Shaping a minibinder for a flavodoxin-like protein

A tryptophan in one of the target's loops sits where side chains from both of the binder's helices can reach it. It belongs to a site rich in aromatic rings on a flavodoxin-like domain-containing protein from Thermodesulfobacterium, and the binder is a 64-residue miniprotein. All structures and binding outcomes here are computed, and none comes from an experiment.

Target sequence: MEVFYFTYTGFSEVVAREISSFLGAKPKKIETYRWPYFFWLFLSFIPYFPVKSWFEPPQEEKILVCFPKWTFNCPPVTYFLRKIRCKHLFLLVCYKGWGEDHYRKIYRSLGLTIAENVEIFFINQKTWQKDLSKIIEIFRGDDYASSRGIRPA

Starting binder: QDFDGLSEDDAMRLLIALPAEIVRLLLSGDPSGRPALRAARRQFIRVASRFDADSPDDDDDDDQ

Backbone model:
Amino acid sequence: MEVFYFTYTGFSEVVAREISSFLGAKPKKIETYRWPYFFWLFLSFIPYFPVKSWFEPPQEEKILVCFPKWTFNCPPVTYFLRKIRCKHLFLLVCYKGWGEDHYRKIYRSLGLTIAENVEIFFINQKTWQKDLSKIIEIFRGDDYASSRGIRPA
Amino acid sequence: QDFDGLSEDDAMRLLIALPAEIVRLLLSGDPSGRPALRAARRQFIRVASRFDADSPDDDDDDDQ
Repeated sequence: MEVFYFTYTGFSEVVAREISSFLGAKPKKIETYRWPYFFWLFLSFIPYFPVKSWFEPPQEEKILVCFPKWTFNCPPVTYFLRKIRCKHLFLLVCYKGWGEDHYRKIYRSLGLTIAENVEIFFINQKTWQKDLSKIIEIFRGDDYASSRGIRPA
Repeated sequence: QDFDGLSEDDAMRLLIALPAEIVRLLLSGDPSGRPALRAARRQFIRVASRFDADSPDDDDDDDQ
């Protein structure tokens, strides 16, 4: 499984490095323009709006992307998802506990245009270690048990 | 103050309204509206940091 991440202050990178350590993967950064947060915040009000980003081309069929939830859109990640194809897409979304239904709707819709399977997990920034541990247990359960019993919600 | 008595619903309602106010102030072109624009921008960032992850919400000093 390949791991990609986008971060602004470094928080999403911390989460990405932790899950990458568990998966035995090297975290790969999604780079973009170095704009002030205000500009990203304003653009985040436009769902589906991509902003150009730069990244190593994905090589594997299972791709995990770790990124922050900004209001209604994370534009560099929206761009990334429009440019890739895979079989299994896992989205690990860092948030502050509000509005996950909207992100789930948008990014599941976008993800299903580029992947056969999409799973979306949310990690609350305040309790990120606990939330990540639960996600790791789900991945371990899939390794030991048939994956047929757990399907994307 | 922005947080006096604000619920999460009220804070989200304010967050949603601020982009339109900022656009209105920008399009006015009136130099006397610049303090209001700066105040709206600060408020936008502050309210958004309550909801956005991986944001410079705690810092406190807007460097620019």

That tryptophan is the target's Trp98. The binder's helices also lie across a helical patch made of the target's Tyr37, Phe38, Leu41, Phe42 and Phe45, and the binder loop that follows them reaches the target's Thr7 to Ser12 and Lys69 to Thr71. Every change below is made in the binder, and each variant is built from the running best and compared with it.

What does Asp54→Glu do, given that this loop aspartate hydrogen-bonds to the side chains of the target's Thr7, Thr9 and Ser12 and to the backbone around them? Predicted binding is improved, and the variant becomes the running best. Glutamate keeps those bonds and adds contact with Thr9, while the binder's Ala53 reaches the target's Pro68. Hydroxyls and backbone amides make a natural pocket for a carboxylate, and the longer side chain may let the loop settle more comfortably in this design.

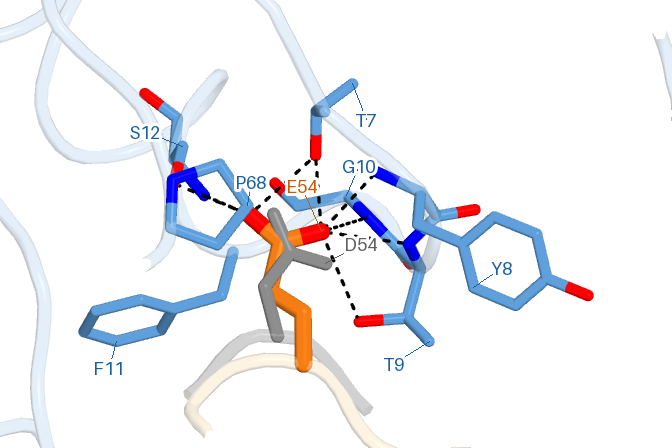
Asp54→Glu beside the target's Thr7 to Ser12 and Pro68, with the old side chain gray, the new one orange and target residues blue. These views use one predicted model apiece and draw its polar contacts as dashes; the text counts only contacts that most of the models share.

How does Met12→Phe/Pro19→Phe/Ala48→Gly/Ala53→Gly fare? In the first helix, Met12 touches the target's Trp98, and Pro19 its Phe42 and Phe45. Ala48, in the second helix, meets the target's Leu41, and the loop's Ala53 meets its Pro68, Cys94 and Tyr95. Together the changes improve predicted binding, and all are carried forward. Phe12 spans the target's Phe72 and Trp98, Phe19 keeps proline's partners, and Gly48 makes a backbone hydrogen bond to the target's Tyr37. Gly53 gives up alanine's packing but retains its backbone bonds. Larger rings and a closer backbone approach may both help, though no single change can be credited.

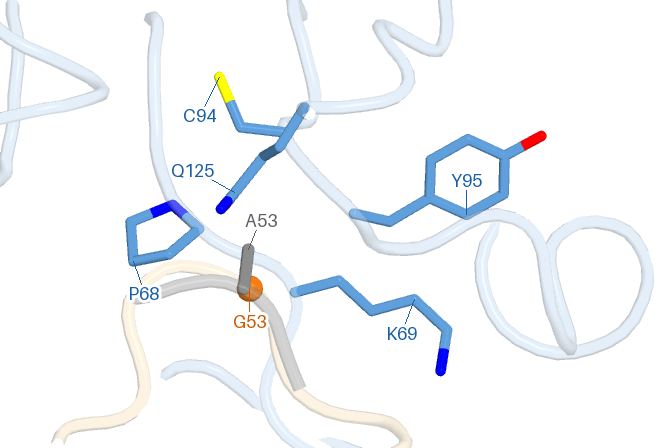
Ala53→Gly with the target's Pro68, Lys69, Cys94, Tyr95 and Gln125.

What follows from Phe19→Ala/Gly33→Asn/Arg41→Lys/Glu54→Asp? Phe19 lies against the target's Phe42 and Phe45, Arg41 leans on its Phe38, Glu54 fills the polar pocket, and Gly33 is clear of the interface. Predicted binding is reduced. Ala19 only grazes Phe42, whereas Lys41 and Asp54 keep much the same partners as before. Losing the ring at 19 is a plausible cause, but it is not tested alone.

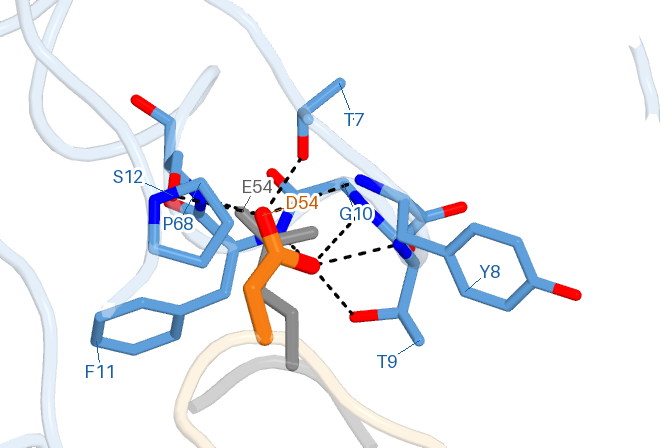
Glu54→Asp with the target's Thr7 to Ser12 and Pro68.

Does Asp62→Ala matter, in a part of the binder's acidic tail that makes no lasting contact with the target? It leaves predicted binding essentially unchanged, and the running best stands. Alanine finds no partner either, so this particular charge seems dispensable.

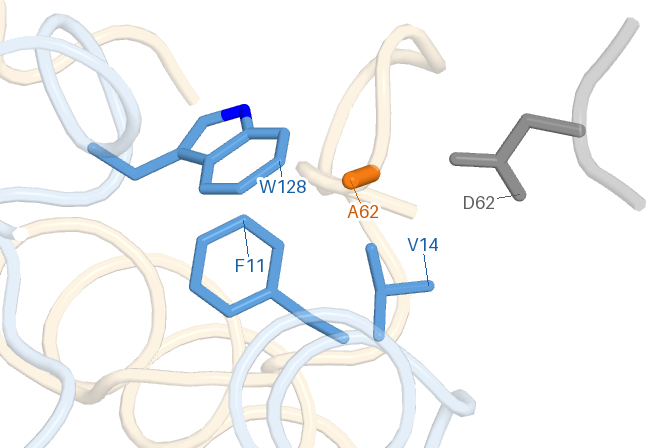
Asp62→Ala, with the old binder laid onto the new pose, and the target's Phe11, Val14 and Trp128.

What about Phe12→Leu/Phe19→Leu/Ile45→Ala/Asp52→Glu? The two phenylalanines meet the target's aromatic rings, Ile45 rests on its Tyr37 and Phe38, and the loop's Asp52 hydrogen-bonds to its Tyr37 and Thr71. Here predicted binding is greatly reduced. Leu12 loses Trp98, Ala45 falls out of contact, and Glu52 keeps Thr71 but loses Tyr37, while Leu19 holds its partners. The binder's Ile22 and Val23 also leave the target's Phe42, and its Arg41 leaves Phe38. Thinner coverage of the helical patch probably outweighs a few new contacts around Trp98.

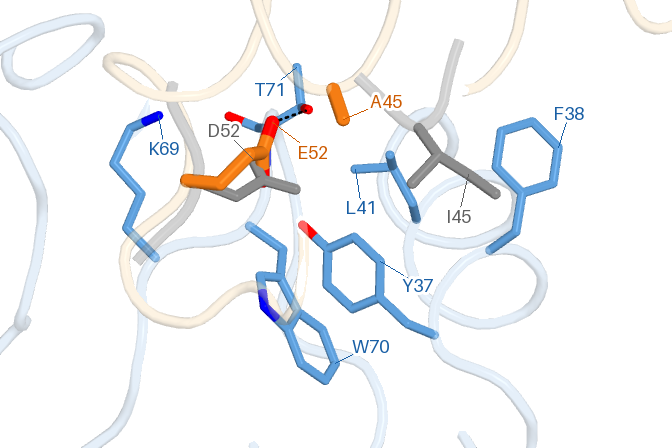
Asp52→Glu/Ile45→Ala with the target's Tyr37, Phe38, Leu41 and Lys69 to Thr71.

And if Ile45→Val alone shortens the side chain resting on the target's Tyr37 and Phe38? Predicted binding is about the same, so isoleucine stays. Valine still reaches both rings, suggesting that a smaller branched hydrophobe is enough here.

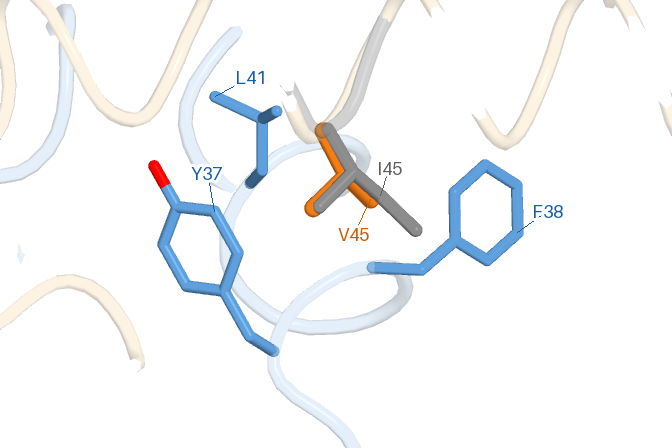
Ile45→Val with the target's Tyr37, Phe38 and Leu41.

How does Ile22→Arg affect the first helix, where isoleucine nestles against the target's Phe38 and Phe42? The change reduces predicted binding. Arginine touches the same rings, and the binder's Ile16 even gains contacts, so the list of partners does not explain the loss. A flexible, charged side chain may simply be costlier to hold against this greasy surface.

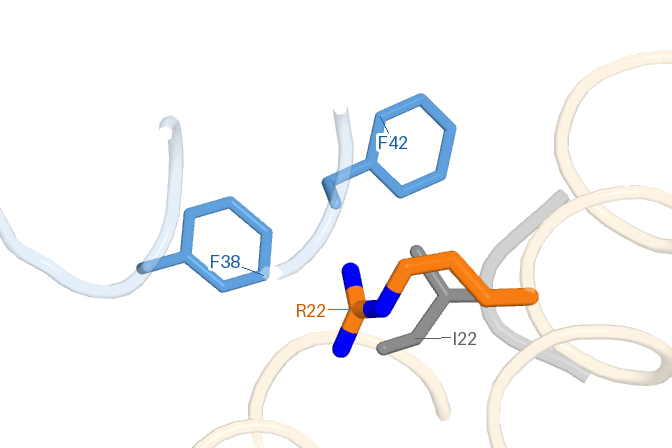
Ile22→Arg with the target's Phe38 and Phe42.

What comes of Ser49→Met, at a second-helix position whose backbone hydrogen-bonds to the target's Tyr37 and Lys96? Predicted binding is effectively unchanged, and serine is kept. Methionine preserves both bonds and adds packing against Tyr37. This position appears to work through its main chain, with little reward for extra side-chain contact.

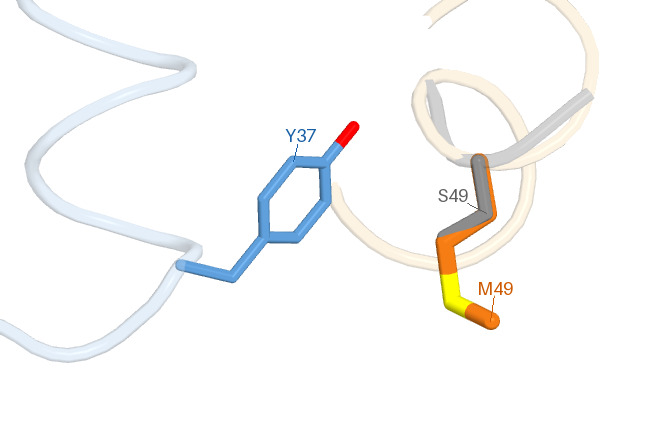
Ser49→Met with the target's Tyr37.

Does Arg41→Lys make a difference where arginine leans on the target's Phe38? Predicted binding holds level, and the running best keeps arginine. Lysine lies against the same ring, so the contact probably needs nothing specific to the guanidinium group.

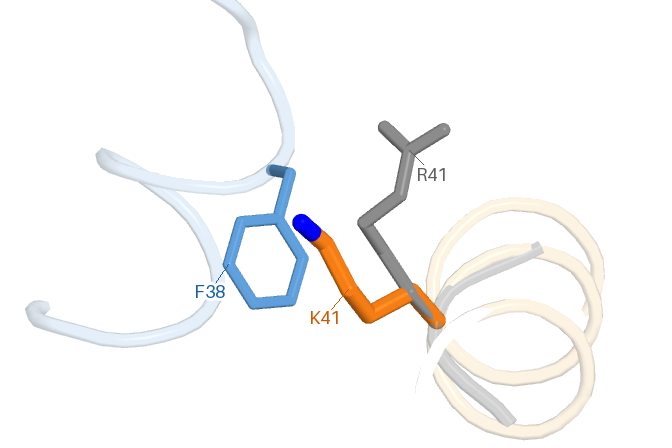
Arg41→Lys with the target's Phe38.

What happens with Val23→Thr, which puts a hydroxyl in place of a methyl where the first helix meets the target's Phe42? There is no appreciable change in predicted binding, and valine stays. Threonine only brushes Phe42, which suggests that this contact is a peripheral one.

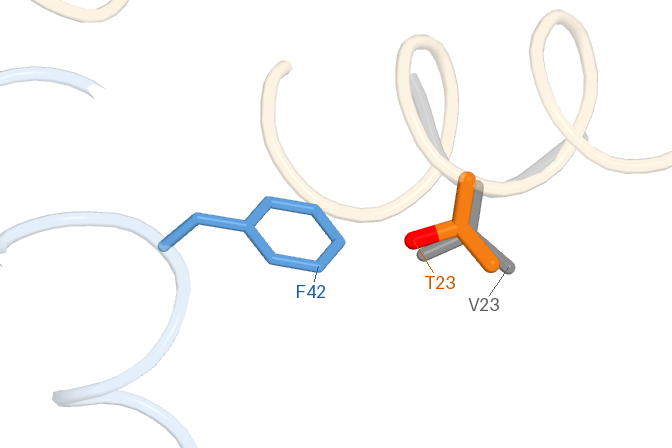
Val23→Thr with the target's Phe42.

How does the design respond to Glu8→Thr/Ile22→Glu/Asp52→Asn/Glu54→Lys? Glu8 touches the target's Trp98, Ile22 covers its Phe38 and Phe42, and the two loop acids bond to its hydroxyls and backbone. Predicted binding is sharply reduced, and the variant cannot be placed on the target with confidence, so its contacts are unknown. Lysine should suit a pocket of hydrogen-bond donors poorly, and glutamate should suit a hydrophobic patch poorly, but the blame cannot be divided.

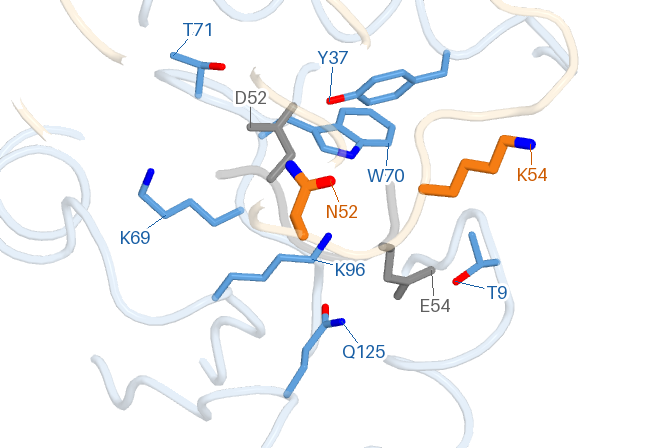
Glu54→Lys/Asp52→Asn, with the variant laid onto the earlier design's pose, and the target's Thr9, Tyr37, Lys69 to Thr71, Lys96 and Gln125.

What is the effect of Asp52→Phe, where aspartate lies between the target's Tyr37 and Trp70 and hydrogen-bonds to Tyr37 and Thr71? Predicted binding is reduced. The ring gains contact with the target's Trp40 and Leu41 but cannot make aspartate's side-chain bonds, and the binder's Gly48 loses its bond to Tyr37. Despite the aromatic surroundings, added packing apparently does not repay the lost polar contacts.

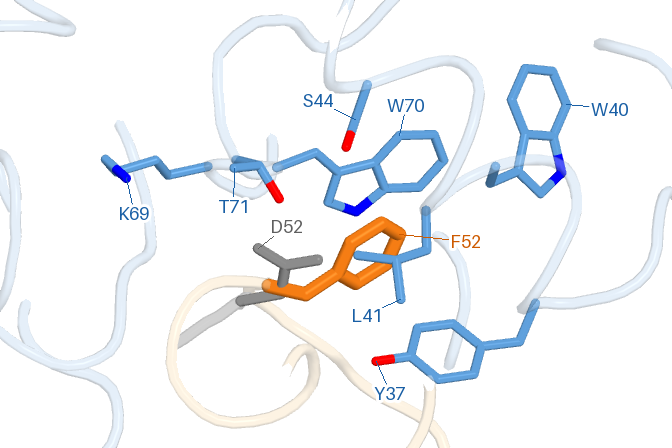
Asp52→Phe with the target's Tyr37, Trp40, Leu41, Ser44 and Lys69 to Thr71.

Where does Asp9→Phe/Arg41→Met/Phe44→Thr/Asp52→Glu lead? Asp9 skims the target's Trp98, Arg41 touches its Phe38, and Asp52 bonds to its Tyr37 and Thr71. Phe44, in the second helix, sits among the target's Phe38, Leu41, Phe42 and Phe45. The result is a large reduction in predicted binding. Phe9 finds no partner, Met41 keeps Phe38, and Glu52 keeps its bonds and adds one to the target's Ser44. Thr44, however, reaches only Phe38, making the vacated hydrophobic space a likely contributor.

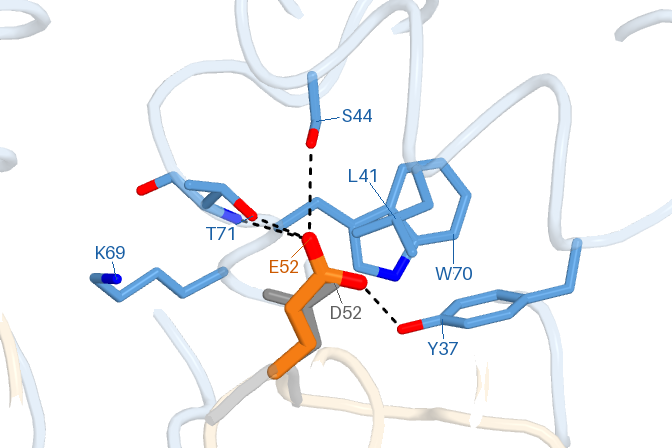
Asp52→Glu with the target's Tyr37, Leu41, Ser44 and Lys69 to Thr71.

How does Phe44→Leu behave by itself, at the position surrounded by the target's Phe38, Leu41, Phe42 and Phe45? Predicted binding is greatly reduced. Leucine keeps Leu41 and Phe45 but loses Phe38 and Phe42. Since this change comes alone, it shows that a hydrophobic substitute is not necessarily enough. The broad, flat ring seems needed to span the patch.

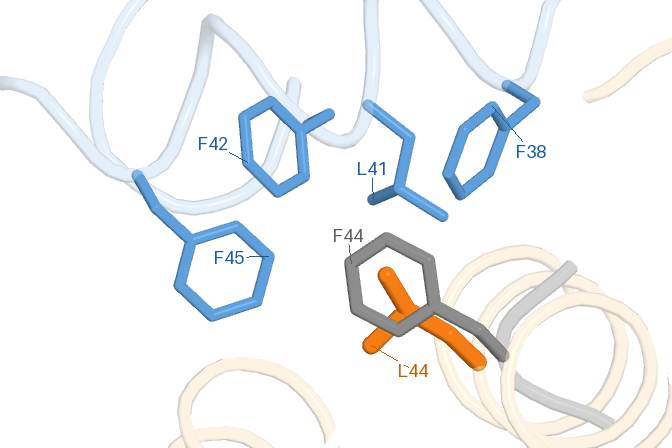
Phe44→Leu with the target's Phe38, Leu41, Phe42 and Phe45.

What does Gly33→Asp/Arg41→Lys/Ile45→Val/Ser55→Ala yield? Gly33 is outside the interface, Arg41 and Ile45 touch the target's helical patch, and the loop's Ser55 rests on the target's Tyr37 while hydrogen-bonding to its Lys96. Predicted binding is roughly unchanged, and none of these changes is adopted. Asp33 stays clear of the target, Lys41 and Val45 keep their partners, and Ala55 still touches Tyr37. The lost bond to Lys96 appears to count for little.

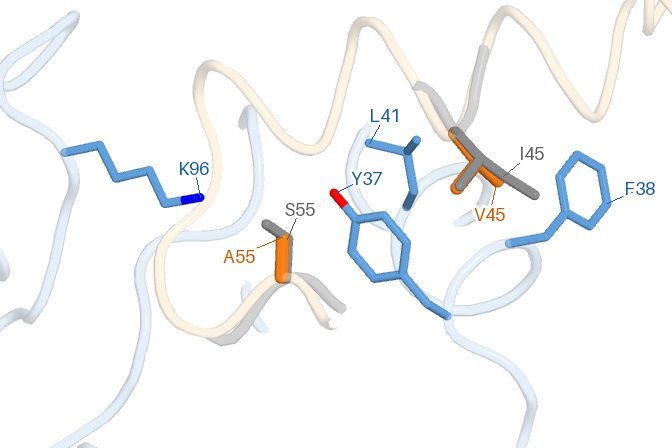
Ile45→Val/Ser55→Ala with the target's Tyr37, Phe38, Leu41 and Lys96.

What does Glu54→Asp do alone, now that the glutamate bonded to the target's Thr7 to Ser12 belongs to a design with other changes? Predicted binding is about unchanged, so glutamate remains. Aspartate keeps the pocket's hydrogen bonds and adds one to the backbone of the target's Phe11, although the binder's Asp52 loses a bond to Thr71. Glutamate's earlier advantage thus seems to depend on context. The result also points away from Asp54 as the cause of the loss in the variant containing Phe19→Ala.

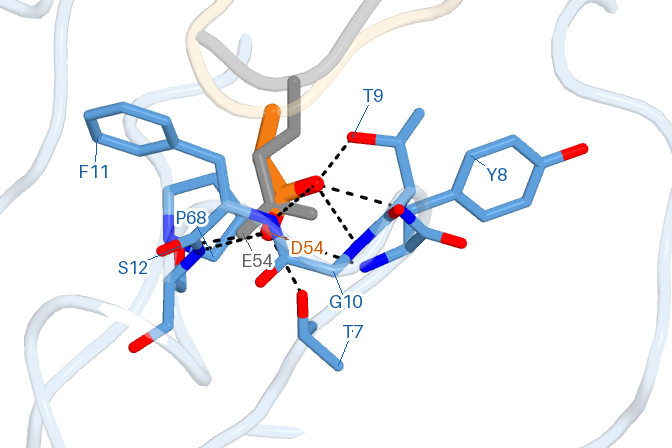
Glu54→Asp with the target's Thr7 to Ser12 and Pro68.

How does Phe12→Leu/Phe19→Tyr/Glu54→Trp/Ser55→Asn turn out? Phe12 spans the target's Phe72 and Trp98, Phe19 covers its Phe42 and Phe45, Glu54 occupies the polar pocket, and Ser55 meets its Tyr37 and Lys96. Predicted binding is reduced by a wide margin. Leu12 keeps only Trp98, Tyr19 retains both rings, and Asn55 hardly reaches the target. Trp54 lies against Thr9, Phe11 and Gln125 with none of glutamate's hydrogen bonds. Losing that network is probably the heaviest cost, though it is not isolated.

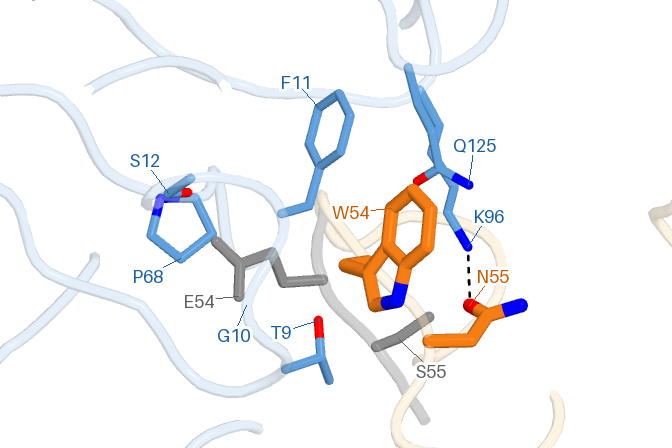
Glu54→Trp/Ser55→Asn with the target's Thr9 to Ser12, Pro68, Lys96 and Gln125.

What results from Phe19→Tyr/Phe44→Met/Ile45→Arg/Glu54→Asn, when the first three residues cover the target's helical patch and the fourth bonds to its Thr7 to Ser12? Predicted binding is again much reduced. Tyr19 keeps its partners, but Met44 loses the target's Phe42 and Arg45 loses its Tyr37. The neutral Asn54 holds on to Thr7, Tyr8 and Ser12 while losing the bonds to Thr9 and Gly10. Both the hydrophobic and the polar contacts thin out, and either loss could contribute.

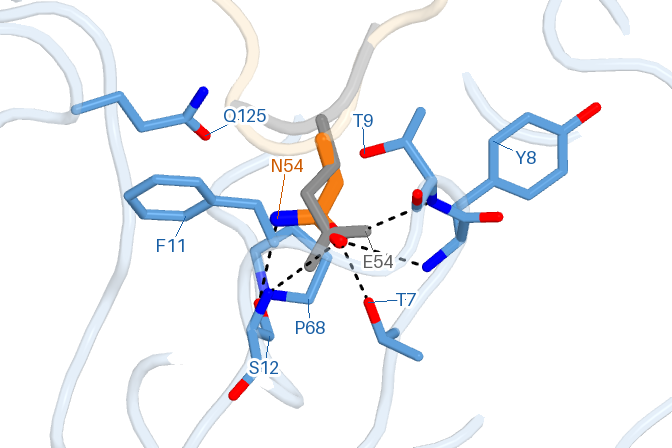
Glu54→Asn with the target's Thr7, Tyr8, Thr9, Phe11, Ser12, Pro68 and Gln125.

The best design overall carries Met12→Phe/Pro19→Phe/Ala48→Gly/Ala53→Gly/Asp54→Glu. Its predicted binding is greatly improved over the start, and its interface is modelled with confidence.

Final binder: QDFDGLSEDDAFRLLIALFAEIVRLLLSGDPSGRPALRAARRQFIRVGSRFDGESPDDDDDDDQ

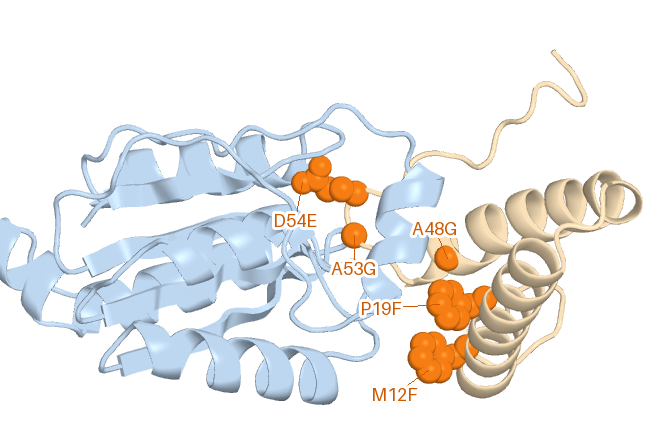
The whole final complex, with the target pale blue, the binder pale orange and the side chains that differ from the start shown as orange spheres.

The predictions favor a binder that covers the target's aromatic surface and anchors an acidic loop beside it. On the helices, they call most clearly for phenylalanine at binder position 44, spanning the target's Phe38, Leu41, Phe42 and Phe45, and they prefer isoleucine to arginine at 22. Isoleucine or valine serves at 45. Phenylalanines at 12 and 19 and glycines at 48 and 53 are supported as a group. In the loop, they favor a carboxylate at 54, either glutamate or aspartate, facing the target's Thr7 to Ser12, and aspartate at 52 to bond to its Tyr37 and Thr71. Positions 23, 33, 41, 49, 55 and 62 tolerate at least some substitution.

The changes to avoid are a smaller side chain at 44, a charge at 22 and an aromatic ring at 52. Removing the carboxylate at 54 also looks risky, since every variant without it has much weaker predicted binding, although each carries other changes as well.